Student: The target is Thoeris anti-defense 2-like domain-containing protein.

Target sequence: MNFGKALGLLKAGRELTRSGWNGKDMFLYLVKGQKLARGLGYGFGEYSGEPYCTDFIVIRTSDNKIVPWVPSQSDLLATDWELFA

Starting minibinder: SELEAIRAAVEDFAADRNHSSDEIKAFIKDVISRLKRVRKQVKSPRDRQILMQIFIHLMILESRRRQ

Computed backbone of the complex, before any changes:
Amino acid sequence: MNFGKALGLLKAGRELTRSGWNGKDMFLYLVKGQKLARGLGYGFGEYSGEPYCTDFIVIRTSDNKIVPWVPSQSDLLATDWELFA
Amino acid sequence: SELEAIRAAVEDFAADRNHSSDEIKAFIKDVISRLKRVRKQVKSPRDRQILMQIFIHLMILESRRRQ
Repeated sequence: MNFGKALGLLKAGRELTRSGWNGKDMFLYLVKGQKLARGLGYGFGEYSGEPYCTDFIVIRTSDNKIVPWVPSQSDLLATDWELFA
Repeated sequence: SELEAIRAAVEDFAADRNHSSDEIKAFIKDVISRLKRVRKQVKSPRDRQILMQIFIHLMILESRRRQ
């Protein structure tokens, strides 16, 4: 699928990958920022007024790290997006 | 540290996609219980980052459980 369809599935809480990625078990996940902030209890804004925590996309790397995802031009234009499940 | 041990446990659990919904639910409950015992000690930027990574994994696991 193209990235537009993949993004729709990310927004629905699904995990997305590319079949062309050579790293094993790599996937994207959209983090609901306000849900994360509530789960942390005091991780963001714990000493002052509550900041709004925006949504963001993370990637699980092949070495089992969760990091912010920075898409490349080739990622955005790719058609080999698929559900990671 | 206890936070690092919890993160390692969550990373290992999340790497195996064959866990049942009930196993995921029980695991999340156990992790939250462990976090409650250490959360007052989470002050440094490094510890806050580890806690964030743990919660992102818990959110991923909960999302898998509901699908």

Tutor: Every structure and outcome here is a computed prediction, not a laboratory measurement.

Student: Does p.Met52Ile improve predicted binding in the first round?

Tutor: No, predicted binding is neither better nor worse. On binder helix 3, Met52 rests against target Leu36, while isoleucine meets target Leu40 instead, apparently an even hydrophobic trade. The starting design remains the template, the best so far.

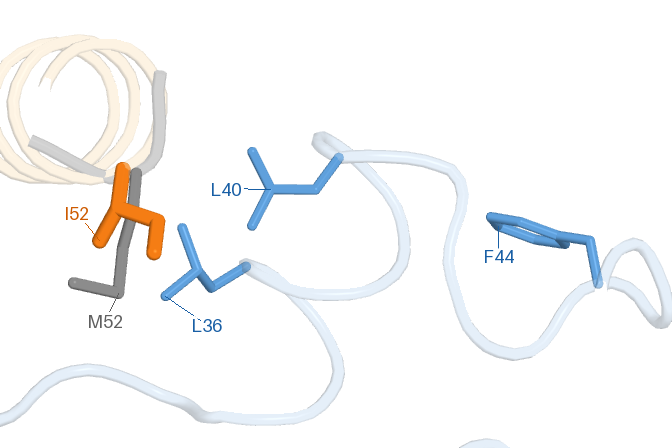
p.Met52Ile, with the old side chain gray, the new orange, and target Leu36, Leu40 and Phe44 blue. Each close-up shows one of several predicted models, with close polar atoms joined by dashes; the description keeps to bonds found in a majority of the models.

Student: Is p.Met59Trp expected to bind less well than the template?

Tutor: Yes, it is predicted to bind more weakly. Binder Met59, on helix 3, nestles among target Val31, Lys32, Lys35 and Leu36. With tryptophan the binder cannot be placed reliably, perhaps because the rigid rings need too much room. Methionine stays.

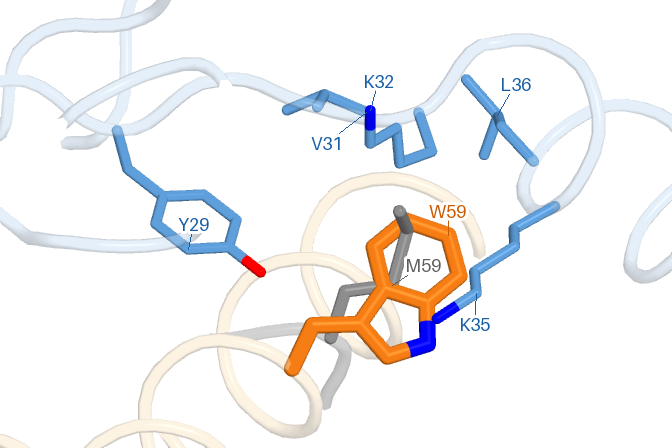
p.Met59Trp beside target Tyr29, Val31, Lys32, Lys35 and Leu36.

Student: Does p.Arg39Trp/p.Val42Ile/p.Met52Pro/p.Ile56Val help or hurt?

Tutor: It hurts predicted binding and is dropped. Binder positions 39 and 42 have no steady target partners in the template, but Met52 and Ile56 both touch target Leu36. No convincing complex emerges. Proline may distort helix 3 and valine may underfill the interface, though neither is tested alone.

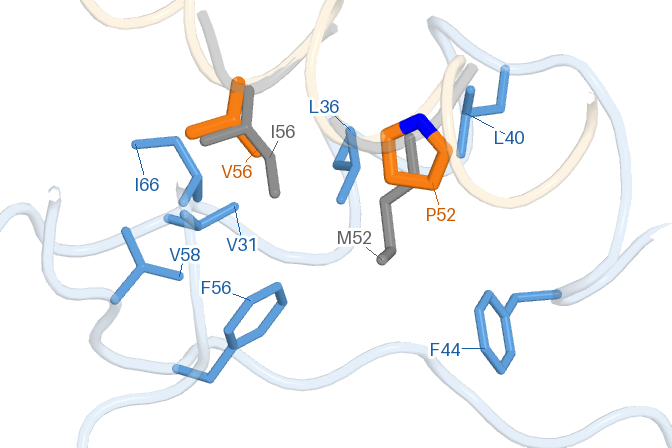
p.Met52Pro/p.Ile56Val near target Val31, Leu36, Leu40 and Ile66.

Student: Is p.Lys40Arg/p.Phe55Leu tolerated without loss of computed affinity?

Tutor: Yes, with predicted affinity about unchanged. Binder position 40, on helix 2, stays out of the interface. On helix 3, Phe55 covers target Gly39 and Leu40, whereas leucine covers target Leu36 and Leu40, so the ring seems dispensable. The template stands.

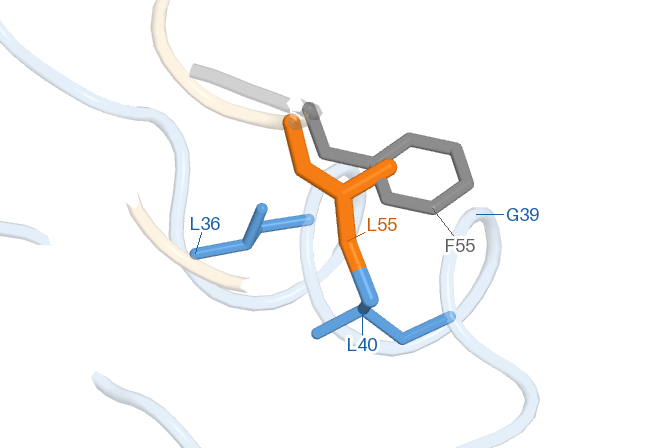
p.Phe55Leu beside target Leu36, Gly39 and Leu40.

Student: Could p.Ile60Phe/p.Arg64Thr boost modelled binding?

Tutor: No, it is expected to reduce binding, and is discarded. On binder helix 3, Ile60 lies against target Phe27 and Tyr29, and binder Arg64 forms a salt bridge with target Glu15. The variant's placement is uncertain; crowding, the missing charge or both could be responsible.

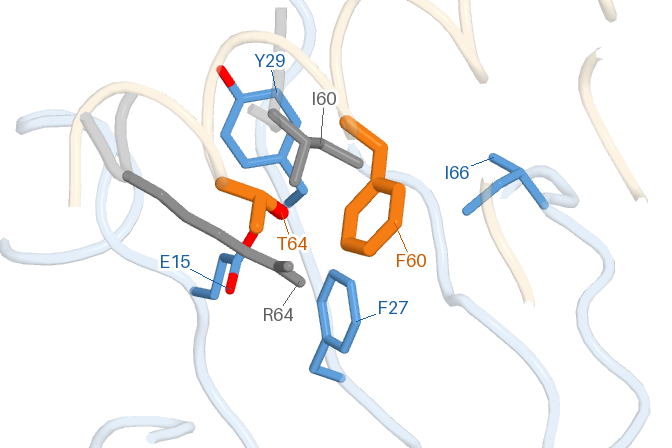
p.Ile60Phe/p.Arg64Thr near target Glu15, Phe27 and Tyr29.

Student: Does p.Ser63Asp leave binding unchanged?

Tutor: No, predicted binding goes up. Late in binder helix 3, Ser63 hydrogen-bonds to the backbone of target Gly13. Aspartate instead leans on target Tyr29 and hydrogen-bonds to it, plausibly because a carboxylate is a good acceptor for the tyrosine hydroxyl. This becomes the template.

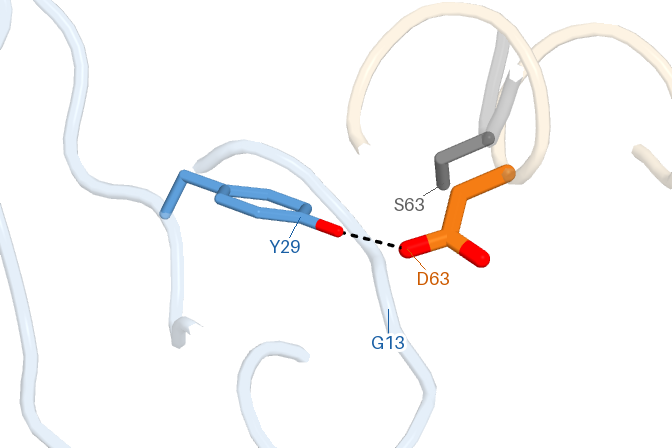
p.Ser63Asp beside target Gly13 and Tyr29.

Student: Is p.Met59Gln an improvement?

Tutor: Yes, a predicted improvement, and it is kept. Glutamine gives up methionine's packing against target Val31 and Leu36, stays against Tyr29, Lys32 and Lys35, and adds a hydrogen bond to the target's Lys32 backbone. That bond from a slender amide seems to outweigh the lost hydrophobic contact.

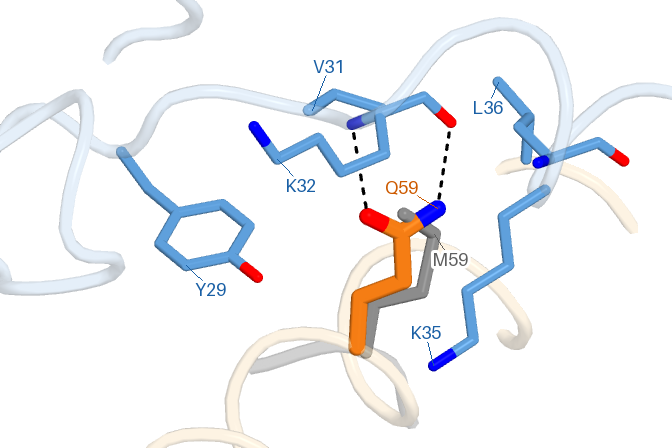
p.Met59Gln among target Tyr29, Val31, Lys32, Lys35 and Leu36.

Student: Would p.Glu11Ser/p.Arg17Ser/p.Gln59Tyr/p.Glu62Ser be expected to bind less well than the template?

Tutor: Yes, its predicted binding is weaker. Binder loop residue 17 loses its salt bridge to target Glu15 and its hold on target Phe84. Binder Tyr59 hydrogen-bonds to the target backbone at Lys35 rather than Lys32. New contacts, including a bond from binder Ser11 to target Arg60, apparently cannot compensate, and nothing is kept.

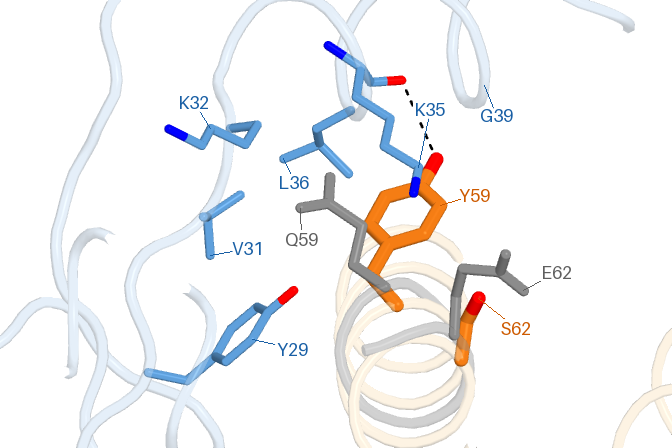
p.Gln59Tyr/p.Glu62Ser near target Tyr29, Lys32, Lys35 and Leu36.

Student: Does p.Glu11Gln/p.His57Arg help or hurt?

Tutor: It helps in the prediction, and both mutations join the template. Binder position 11, on helix 1, only grazes target Asn64 either way. On helix 3, Arg57 keeps histidine's contact with target Ile66 and adds hydrogen bonds to the backbone and side chain of target Asn64. Arginine's reach may explain the gain, though this round does not isolate it.

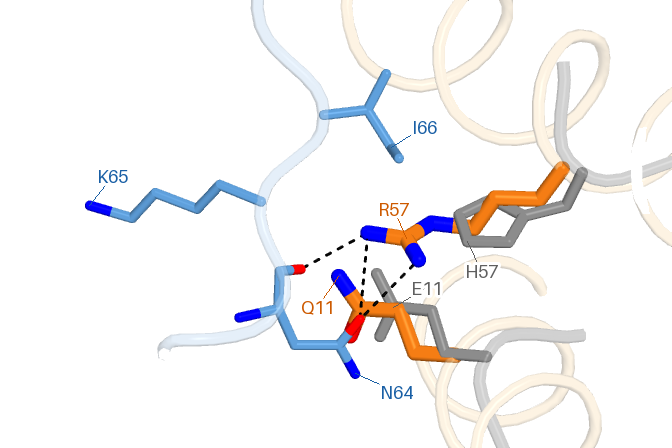
p.Glu11Gln/p.His57Arg beside target Asn64, Lys65 and Ile66.

Student: Is p.Asp30Ser/p.Arg48Ile/p.Gln53Ser/p.Glu62Asp tolerated?

Tutor: Yes, with similar computed affinity. Binder positions 30, 48 and 53 make little or no target contact. On helix 3, Asp62 gains a salt bridge to target Lys35, while binder Met52 loses target Leu36. These shifts may cancel, and the template stands.

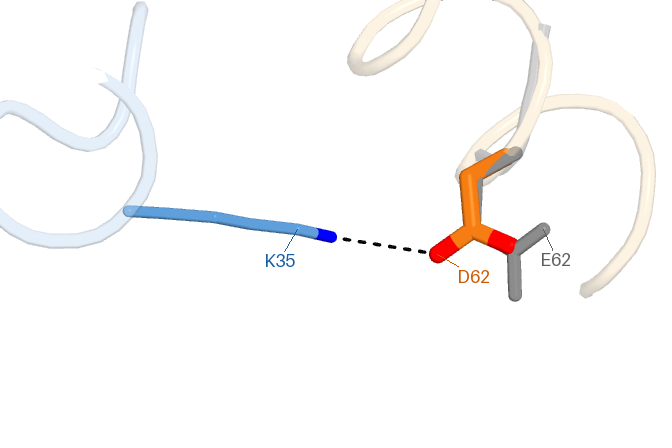
p.Glu62Asp beside target Lys35.

Student: Could p.Lys43Val strengthen modelled binding?

Tutor: No, binding is predicted to stay level. Neither residue at this binder loop position steadily touches the target, so removing the charge seems immaterial. Lysine stays.

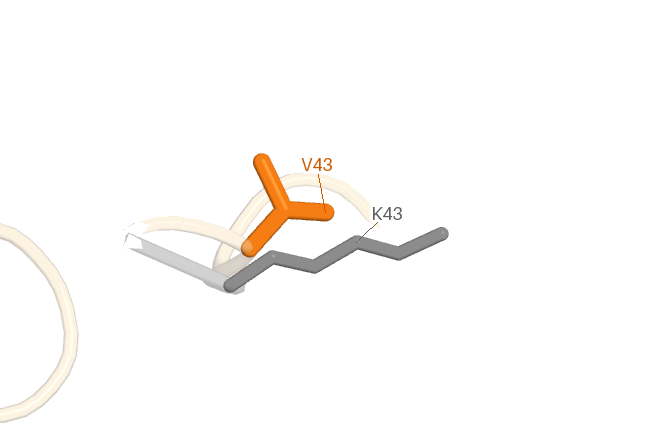
p.Lys43Val, with no target residue close enough to draw.

Student: Does p.Val38Ile leave binding unchanged?

Tutor: Yes, essentially unchanged in the prediction. Neither side chain engages the target from binder helix 2. Binder Arg17 loses contact with target Ala85 at no evident cost. Valine stays.

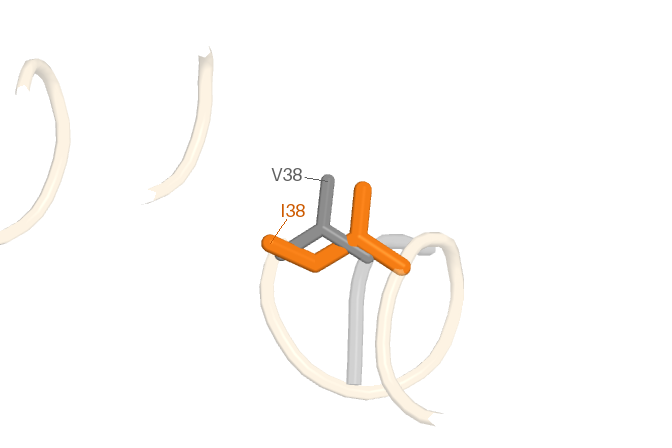
p.Val38Ile, with no target residue nearby.

Student: Does p.Val10Ala/p.Asp12Thr/p.Gln53Asp/p.Phe55Leu represent an improvement?

Tutor: Yes, modelled binding improves, making this the template. Binder positions 10 and 12 have no steady target contact, but the backbone of neighbouring Gln11 now hydrogen-bonds to target Asn64. Binder Asp53 brushes target Ile66, and binder Leu55 adds target Leu36 to Gly39 and Leu40. That leucine brings no gain in its earlier pairing, so the credit belongs to the set.

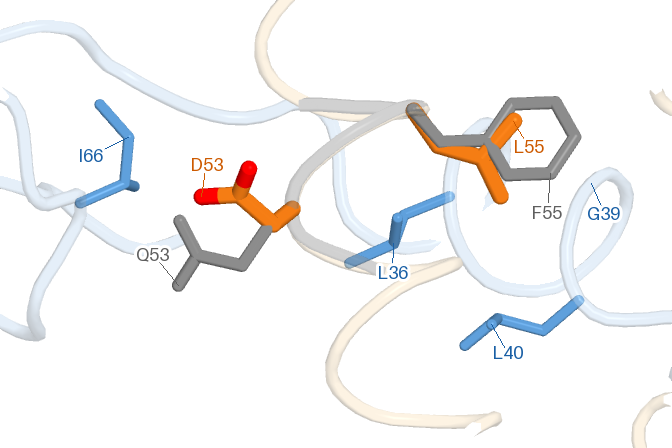
p.Gln53Asp/p.Phe55Leu near target Leu36, Gly39, Leu40 and Ile66.

Student: Is p.Arg17Trp/p.Asp53Phe/p.Ile56Leu/p.Gln59Asp expected to bind less well than the template?

Tutor: Yes, it is predicted to bind far more weakly, and the set is dropped. It removes the charge that pairs with target Glu15 and the amide that bonds to target Lys32, and reshapes binder residue 56, which fits against target Val31, Leu36 and Ile66. Without a trustworthy bound structure, the cause remains open.

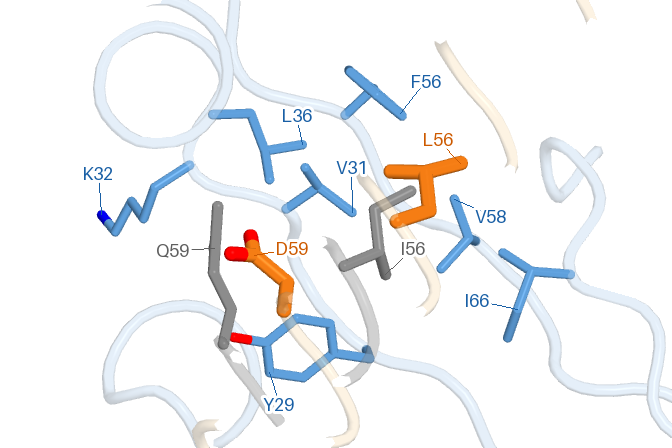
p.Ile56Leu/p.Gln59Asp near target Tyr29, Val31, Lys32, Leu36 and Ile66.

Student: Does p.Gln49Leu help or hurt?

Tutor: Neither, by prediction. Although on binder helix 3, position 49 has no steady target partner before or after, so the added hydrophobic surface seems unused. Binder Arg17 loses its bond to the backbone of target Phe84. The template stands.

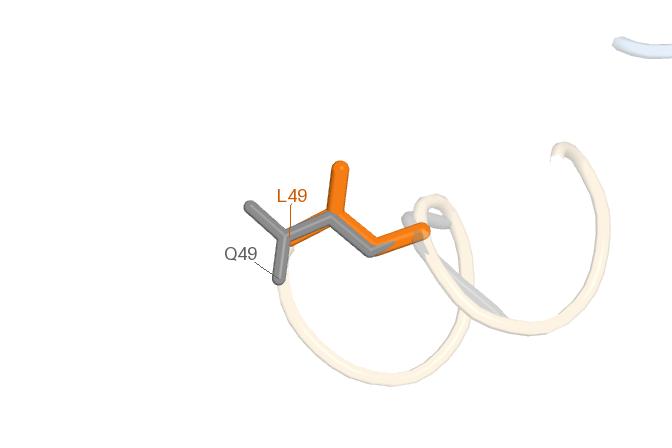
p.Gln49Leu, with no target residue within drawing range.

Student: Is p.Arg39Lys/p.Gln59Pro tolerated without loss of computed affinity?

Tutor: No, predicted affinity falls sharply, and neither is kept. On binder helix 2, Lys39 turns a glancing contact into a hydrogen bond with the backbone of target Gly39. Binder Pro59 keeps its backbone bond to target Tyr29 but loses the bond to target Lys32 and the packing against Tyr29 and Lys35. Lacking a backbone NH, proline may also destabilize helix 3.

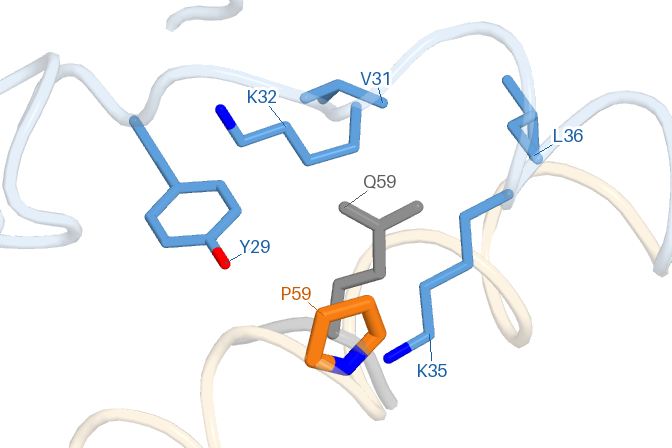
p.Gln59Pro near target Tyr29, Lys32 and Lys35.

Student: Which design is best overall?

Tutor: The one carrying p.Val10Ala/p.Glu11Gln/p.Asp12Thr/p.Gln53Asp/p.Phe55Leu/p.His57Arg/p.Met59Gln/p.Ser63Asp. It is predicted to bind far better than the start, with a confidently modelled interface.

Final sequence: SELEAIRAAAQTFAADRNHSSDEIKAFIKDVISRLKRVRKQVKSPRDRQILMDILIRLQILEDRRRQ

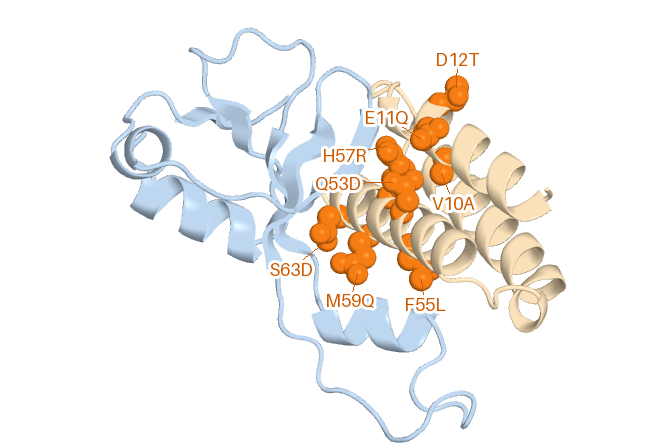
The final complex, with the target pale blue, the binder pale orange and side chains that differ from the start as orange spheres.

Student: What does this target want from a binder?

Tutor: The predictions favor an aliphatic face on helix 3. Binder Leu51, Met52, Leu55 and Ile56 cover the target patch of Val31, Leu36, Leu40 and Ile66, while binder Ile60 meets target Phe27 and Tyr29.

Around that face they favor polar partners. The clearest are binder Gln59 for the target's Lys32 backbone and binder Asp63 for target Tyr29, each a gain on its own. Support is less direct for binder Arg57 at target Asn64, and for binder Arg17 and Arg64 at target Glu15.

They disfavor tryptophan at binder position 59. Combined mutations also caution against tyrosine or aspartate there, proline within helix 3, reshaping binder Ile56 or Ile60, and removing the arginines that face target Glu15.